# Varying a nanobody against a Rhodobacterales arginine transporter

The target is an arginine transporter from Rhodobacterales, possibly a single domain of it. The site is mostly helical, with adjoining loops, and mixes hydrophobic, polar and charged residues.

Target sequence: MRAAILGLSLTLMLGGVAPAQADAIKRACIDSGRTGANYALCGCIQSVANQTLSRSEQRKAASFFAEPHRAQEVRQSDRASDERFWTRYRQFGAVAQNACS

Starting nanobody: QVQLVESGGGLVQPGGSLRLSCVASGFNDIFYFFQAAGWFRQAPGKEREGLSRITLGYDGGTSYSDSVKGRFTISRDNAKNTVYLQMNSLKPEDTAVYYCARGFLQRGSGVSYEYWGQGTQVTVSS

Computed backbone of the complex, before any changes:
Amino acid sequence: MRAAILGLSLTLMLGGVAPAQADAIKRACIDSGRTGANYALCGCIQSVANQTLSRSEQRKAASFFAEPHRAQEVRQSDRASDERFWTRYRQFGAVAQNACS
Amino acid sequence: QVQLVESGGGLVQPGGSLRLSCVASGFNDIFYFFQAAGWFRQAPGKEREGLSRITLGYDGGTSYSDSVKGRFTISRDNAKNTVYLQMNSLKPEDTAVYYCARGFLQRGSGVSYEYWGQGTQVTVSS
């Protein structure tokens, strides 16, 4: 009944998604299982991402850790948005390699 | 420190084979999905020539110059941070200093090579 039900809706409204999205690169980096991934390195990479990529670009870049074939697809795409993303993504990667190595 | 170190060069007779190795240090494998490696060579008095390229990401896509296609094979072992060049059917004109390089993938098939090894001499002579 009640409505109370509505309290359920309230719980959904808390939507604790924001924090996870804020560190998308760091989370994906740590979860990648790669030999070199650790909190310090992945944190450094996230800091570079914050300076070089928008939030939506960070989510797209984060997906490449789990689905690396998508990076190849984007790199080879003729779509203007993919071309712009790859330019920024490459810049992000170069800065991260130099700053976080 | 970022370093690339080639090994495996030397003197070999025409028709022979050599396998070059390029060990990378200071690179972390989490960056590999936007990186590529390449092999280059330079003979005295000549321009540096690109020979082969391999992407370090998922599919490991390769390409070769016409001068070496069919004779040379690039490969990688990401767990060892190493890239290889298998050189078969060597000819005197393959004599050169061979360099490995690493860089960042551009659109399409381009690579911006920013890190270079010191080089290893390959001499093909009777």
């Amino acid at each position: 009944m009640r409505a109370a039900i509505l309290g359920l809706s309230l719980t959904l409204m808390l939507g604790g998604v924001a924090p996870a999205q804020a560190d998308a690169i760091k989370r994906a980096c740590i979860d990648s299982g790669r030999t070199g991934a650790n909190y310090a390195l992945c944190g450094c990479i996230q800091s570079v991402a914050n300076q070089t990529l928008s939030r939506s670009e960070q989510r797209k870049a984060a997906s490449f850790f789990a689905e690396p074939h998508r990076a190849q697809e984007v790199r080879q795409s003729d779509r203007a948005s993919d071309e712009r993303f790859w330019t920024r993504y490459r810049q992000f990667g170069a800065v991260a390699q130099n700053a976080c190595s | 420190q970022v370093q690339l170190v080639e090994s495996g060069g030397g003197l070999v007779q025409p028709g022979g084979s050599l396998r070059l190795s390029c060990v990378a240090s200071g690179f972390n494998d989490i960056f590999y999905f936007f990186q590529a490696a390449g092999w280059f060579r330079q003979a005295p008095g000549k321009e540096r020539e690109g020979l082969s390229r391999i992407t370090l990401g998922y599919d490991g896509g390769t390409s070769y110059s016409d001068s070496v296609k069919g004779r040379f094979t690039i490969s990688r072992d990401n767990a060892k941070n190493t890239v290889y060049l298998q050189m078969n059917s060597l000819k005197p004109e393959d004599t050169a200093v061979y360099y490995c390089a690493r860089g960042f993938l551009q659109r399409g098939s381009g690579v911006s090579y920013e890190y270079w090894g010191q080089g290893t001499q390959v001499t093909v002579s009777s």

All structures and binding outcomes here are computed assessments of the interface, unsupported by experiment. Each step applies script-chosen substitutions to the current lead, the best design so far. Residues are numbered sequentially, not by an antibody scheme.

## Step 1: Asp29 to Glu, Phe34 to Met

Changing Asp29 to Glu and Phe34 to Met in CDR1 gives a better predicted binder. The starting nanobody cannot be placed reliably on the target. Now Met34 rests on target Tyr89 and Gly93, while Glu29 grazes target Arg34 and Thr35. Flexible methionine may fit the helix more easily, but neither substitution is tested alone. Both are kept.

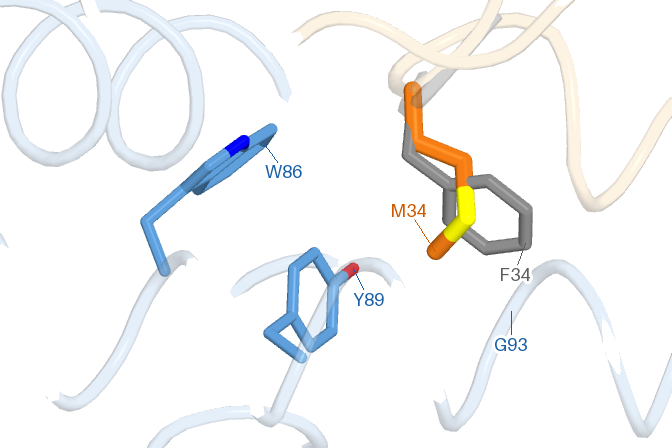
Phe34 to Met near target Trp86, Tyr89 and Gly93, with the old side chain gray, the new one orange and target residues blue. These views use one predicted model apiece and draw its polar contacts as dashes; the description keeps to bonds found in a majority of the models.

## Step 2: Arg107 to Lys

Arg107 to Lys in CDR3 leaves predicted binding about the same. Either side chain forms salt bridges with target Asp78 and Glu83, suggesting that both positive groups suit this acidic patch. Arg107 stays.

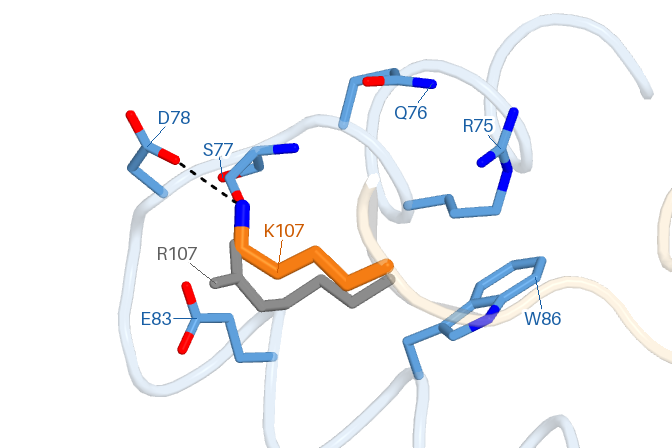
Arg107 to Lys, with target Asp78, Glu83 and their neighbors.

## Step 3: Ser109 to Thr

Ser109 to Thr in CDR3 makes little predicted difference. Serine only brushes target Arg75 and threonine has no stable contact, so little seems at stake here. Ser109 stays.

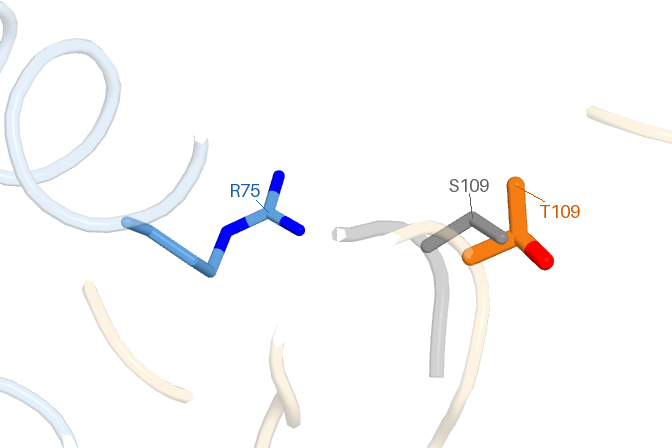
Ser109 to Thr, with target Arg75.

## Step 4: Tyr58 to Asp, Gln106 to Glu

Tyr58 to Asp in CDR2, with Gln106 to Glu in CDR3, is predicted to strengthen binding. Position 58 gives up its contact with target His69. Glu106 lies against target Arg90 as glutamine did, adding a salt bridge to it and a backbone hydrogen bond to target Arg75. Extra negative charge may suit these arginines, though the credit cannot be divided. Both substitutions carry forward.

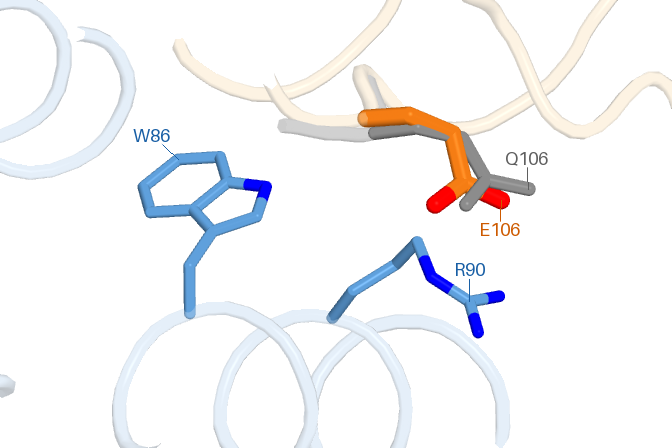
Gln106 to Glu, with target Trp86 and Arg90.

## Step 5: Phe27 to Tyr, Leu105 to Asp

Phe27 to Tyr in CDR1 and Leu105 to Asp in CDR3 make a far poorer predicted binder. In the current lead, Phe27 touches target Gln97, while Leu105 lies against target Arg75 and makes a backbone hydrogen bond to target Trp86. The variant has no reliable bound arrangement. Placing a charge where leucine packed may be costly, but either change could be responsible. Neither is kept.

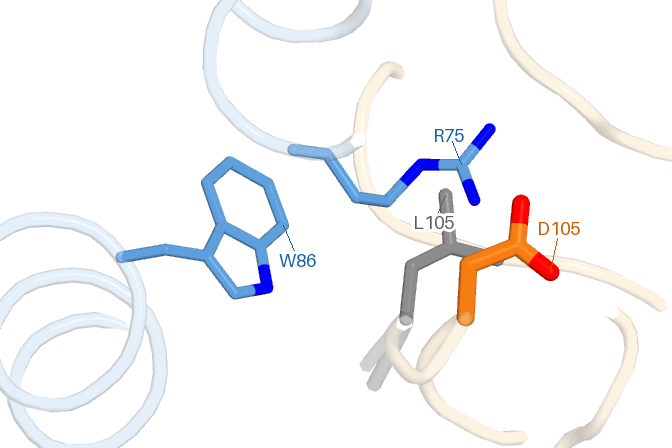
Leu105 to Asp, with target Arg75 and Trp86.

## Step 6: Met34 to Phe, Phe104 to Val

Reverting Met34 to Phe while changing CDR3's Phe104 to Val is predicted to weaken binding. Position 34 trades target Arg90 for Trp86. Phe104 spans target Arg90, Gly93, Ala94 and Gln97, whereas the smaller valine reaches only Arg90. That lost coverage may contribute, and the pair is dropped.

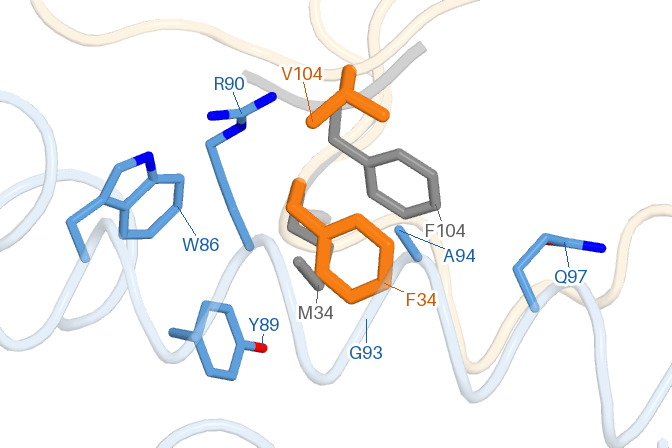
Met34 to Phe and Phe104 to Val, with target Trp86, Tyr89, Arg90 and Gln97.

## Step 7: Gln35 to His

With Gln35 to His in CDR1, predicted binding is essentially unchanged. Both residues merely skim target Gln97, and the current lead keeps glutamine.

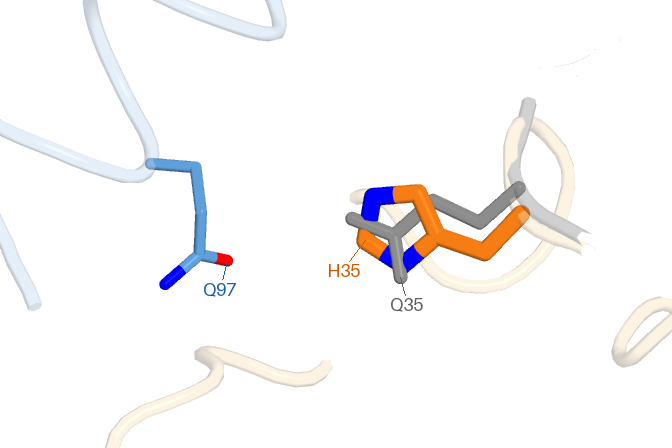
Gln35 to His, with target Gln97.

## Step 8: Phe33 to Trp

Phe33 to Trp in CDR1 yields a far better predicted binder. Phenylalanine sits among target Arg34, Phe64, Pro68, Ala71 and Tyr89. Tryptophan also reaches target Phe65 and hydrogen-bonds to Tyr89. Its larger ring probably fills this mostly hydrophobic pocket better, while offering a donor that phenylalanine lacks. Neighboring binder Tyr32 gains contact with target Arg34, although binder residues 28 to 30 lose some contacts. Trp33 is adopted.

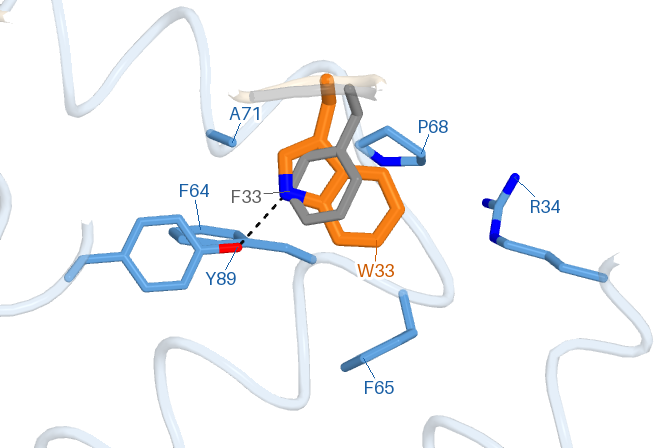
Phe33 to Trp, with target Phe64, Phe65, Pro68 and Tyr89.

## Step 9: Asn28 to Thr, Ala37 to Met

Asn28 to Thr and Ala37 to Met, both in CDR1, are predicted to strengthen binding. Position 28 keeps its backbone hydrogen bond to target Gln97 but shifts its packing to target Leu41, a plausible partner for threonine's methyl group. Binder position 37 has no lasting target contact either way, so any effect would probably be indirect. Both join the current lead.

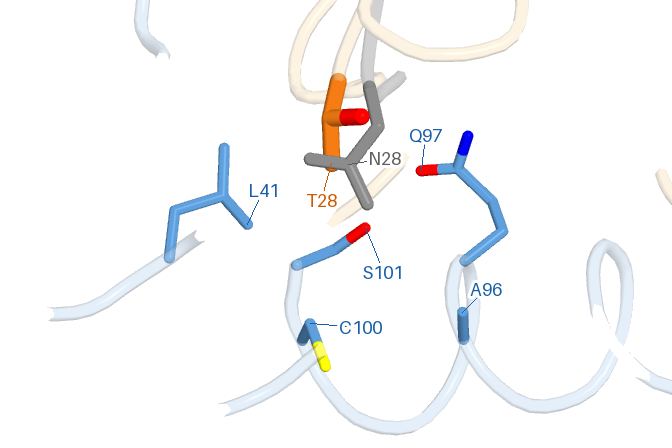
Asn28 to Thr, with target Leu41, Gln97 and nearby residues.

## Step 10: Phe31 to Val, Trp33 to Ile

Phe31 to Val with Trp33 to Ile in CDR1 is predicted to weaken binding greatly. Phe31 nestles against target Ile45, Phe92 and Ala96, but valine meets only Gly93. Ile33 retains target Phe64 and a backbone hydrogen bond to Gln72, losing the rest of the pocket. These smaller side chains probably leave both surfaces underfilled. The rings stay.

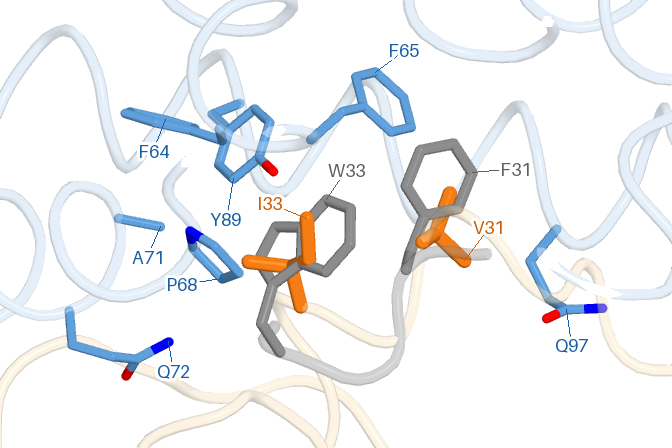
Trp33 to Ile and Phe31 to Val, with target Phe64, Gln72, Tyr89 and Gln97.

## Step 11: Thr28 to Ser, Phe104 to Val

Combining Thr28 to Ser with Phe104 to Val gives a much poorer predicted binder. Serine, one methyl shorter, only grazes target Leu41 and loses the backbone bond to Gln97. Val104 holds target Arg90 and Ala94 but not Gly93 or Gln97, and binder Tyr115 loses its hydrogen bond to target Asn98. Both truncations may contribute, and neither is retained.

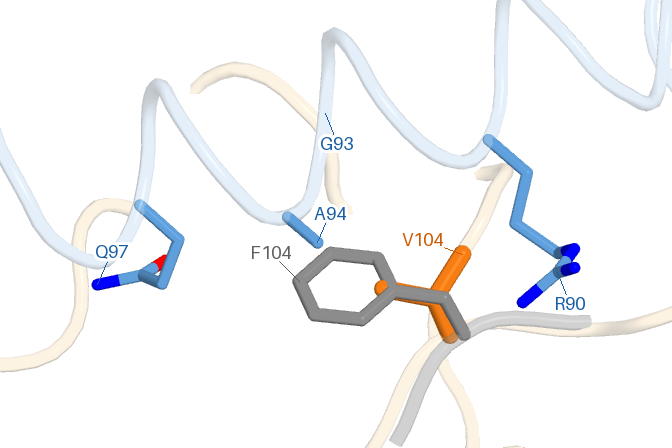
Phe104 to Val, with target Arg90, Gly93, Ala94 and Gln97.

## Step 12: Phe104 to Val, Glu106 to Ile

Phe104 to Val with Glu106 to Ile is predicted to weaken binding sharply. Ile106 preserves the backbone bond to target Arg75 and touches Arg90, while Val104 again reaches only Arg90. Valine's presence in three poorer designs suggests that the ring matters, without isolating it. The current lead stands.

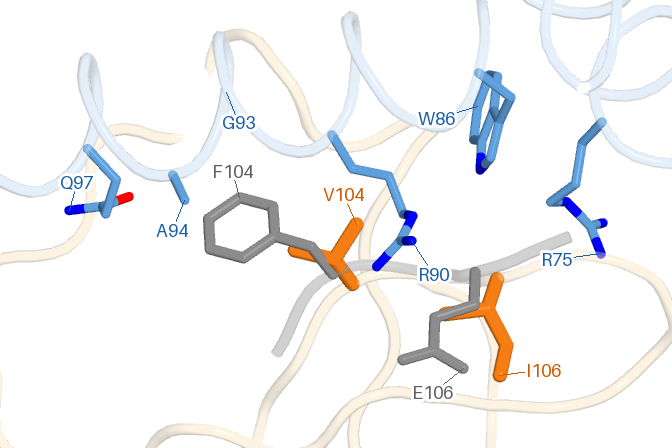
Phe104 to Val and Glu106 to Ile, with target Arg75, Arg90, Ala94 and Gln97.

## Step 13: Thr55 to Ser, Ser112 to Glu

Thr55 to Ser in CDR2 and Ser112 to Glu in CDR3 give a comparable predicted binder. Position 55 has no stable target contact in either form. Glu112 replaces serine's packing against target Arg90 with a salt bridge, whose benefit may be offset by the cost of shedding water. Neither carries forward.

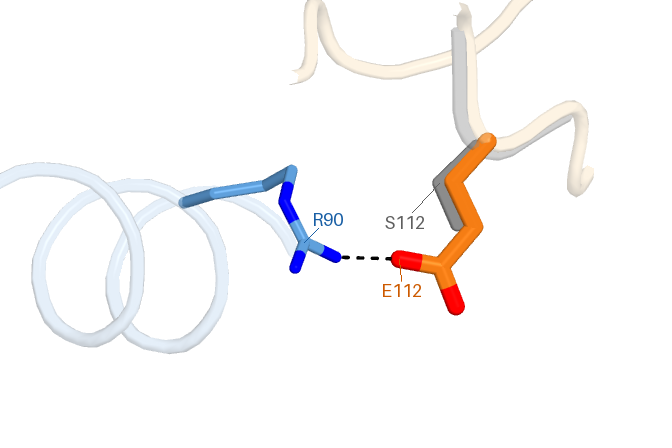
Ser112 to Glu, with target Arg90.

## Step 14: Phe27 to Thr

Phe27 to Thr in CDR1 produces a better predicted binder. The ring leaned on target Gln97. Threonine touches target Ser101 and takes over Thr28's Leu41 contact and backbone bond to Gln97. The binder's N-terminus also engages: Gln1 bonds backbone to backbone with target Gln97 and meets Ser101, while Val2 rests against Gln97. Removing bulk may let this edge settle closer. Thr27 is kept.

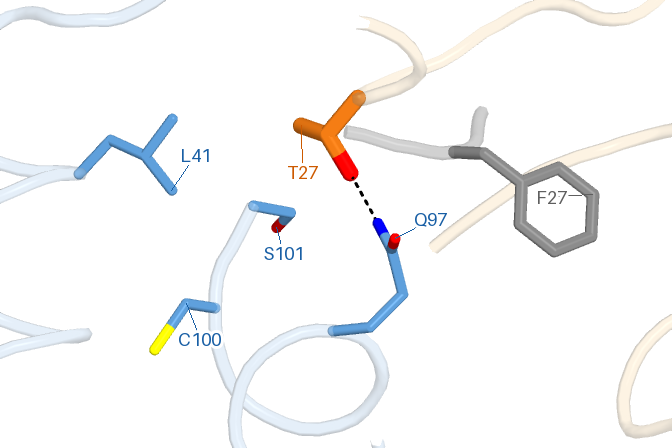
Phe27 to Thr, with target Leu41, Gln97, Cys100 and Ser101.

## Step 15: Tyr32 to Asp, Glu106 to Gln

Tyr32 to Asp in CDR1, with Glu106 to Gln, makes a far poorer predicted binder. Tyrosine lies against target Arg34, whereas aspartate finds no stable partner despite its complementary charge. Gln106 keeps the backbone bond to target Arg75, but binder Gln1 and Thr27 lose theirs to target Gln97. Losing the ring is a plausible but unproven cause. Both are discarded.

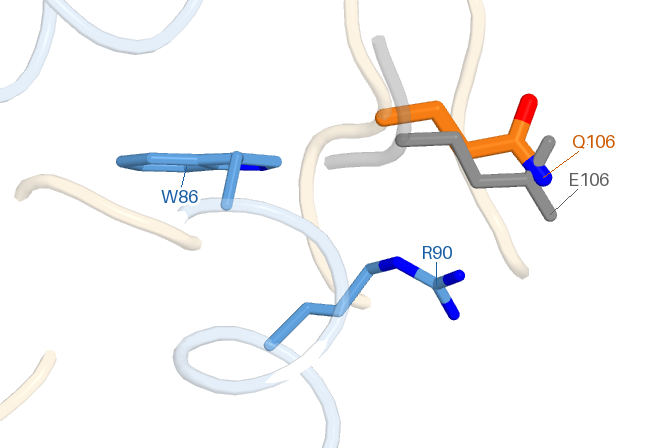
Glu106 to Gln, with target Trp86 and Arg90.

## Step 16: Gln35 to Leu, Glu114 to Leu

Gln35 to Leu in CDR1 and Glu114 to Leu in CDR3 are predicted to weaken binding. Gln35 by now hydrogen-bonds to target Gln97, which leucine's side chain cannot do. Position 114 is marginal in both designs. Binder Gln1 and Thr27 also lose their Gln97 bonds, and new bonds from binder Gly26 and Thr28 apparently do not compensate. Neither leucine is kept.

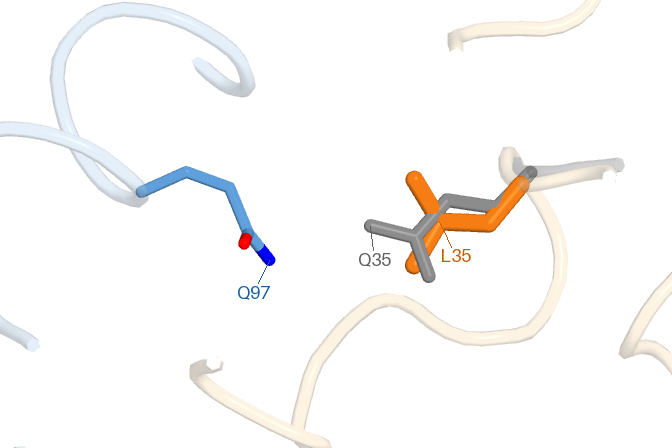
Gln35 to Leu, with target Gln97.

## Step 17: Glu106 to Tyr

Glu106 to Tyr leaves predicted binding roughly level. Tyrosine exchanges the backbone bond to target Arg75 for packing against Arg90, while binder Asp59 gains a salt bridge to Arg75. A negative charge at 106 thus seems dispensable here, though Glu106 stays.

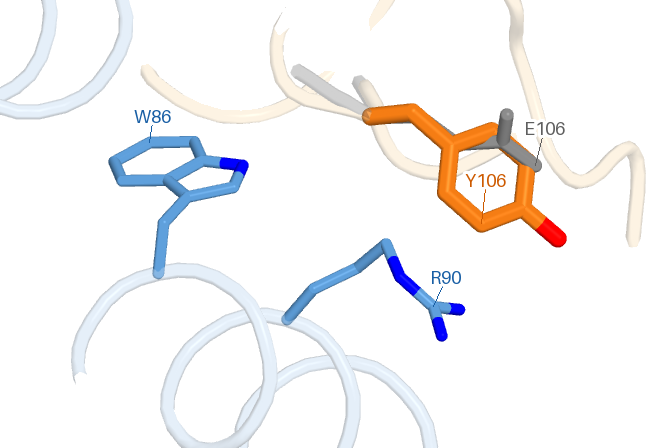
Glu106 to Tyr, with target Trp86 and Arg90.

## Step 18: Trp33 to Thr, Phe104 to Tyr

Trp33 to Thr with Phe104 to Tyr is predicted to weaken binding severely. Thr33 hydrogen-bonds to target Arg34 and touches Tyr89 but abandons Phe64, Phe65 and Pro68. Tyr104, though aromatic, loses target Gly93 and Gln97. Reduced packing at either position could explain the result, and both substitutions are dropped.

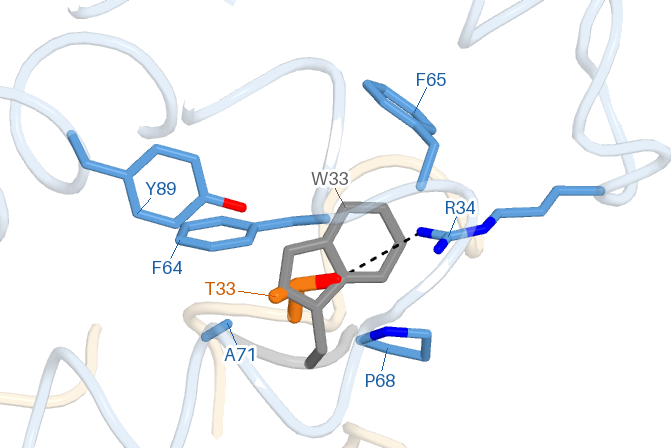
Trp33 to Thr, with target Arg34, Phe64, Phe65 and Tyr89.

## The resulting design

The best design comes from step 14 and is a far better predicted binder than the start, with a confidently modelled interface. Its new residues are Thr27, Thr28, Glu29, Trp33, Met34, Met37, Asp58 and Glu106.

Final sequence: QVQLVESGGGLVQPGGSLRLSCVASGTTEIFYWMQAMGWFRQAPGKEREGLSRITLGDDGGTSYSDSVKGRFTISRDNAKNTVYLQMNSLKPEDTAVYYCARGFLERGSGVSYEYWGQGTQVTVSS

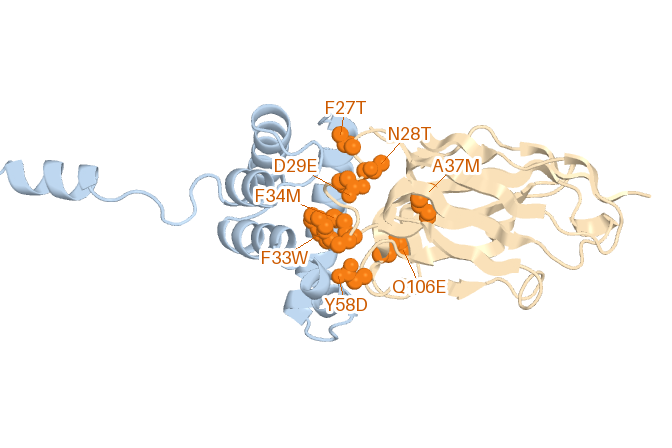
The final complex, with the target pale blue, the binder pale orange and side chains that differ from the start as orange spheres.

## What this target wants

The predictions favor large hydrophobic side chains at the core of the interface. The clearest case is binder Trp33, which packs by target Phe64, Phe65 and Pro68 and bonds to Tyr89. Paired substitutions give less direct support to binder Phe31, Tyr32, Met34, Phe104 and Leu105.

Around that core, they favor threonine over phenylalanine at binder position 27 and, tentatively, a polar residue at 35 near target Gln97. Arginine or lysine at 107 complements target Asp78 and Glu83. Binder positions 55, 106, 109 and 112 tolerate some variation.

The predictions argue against shrinking the core rings, putting aspartate in place of packed residues, or assuming that an added salt bridge will help.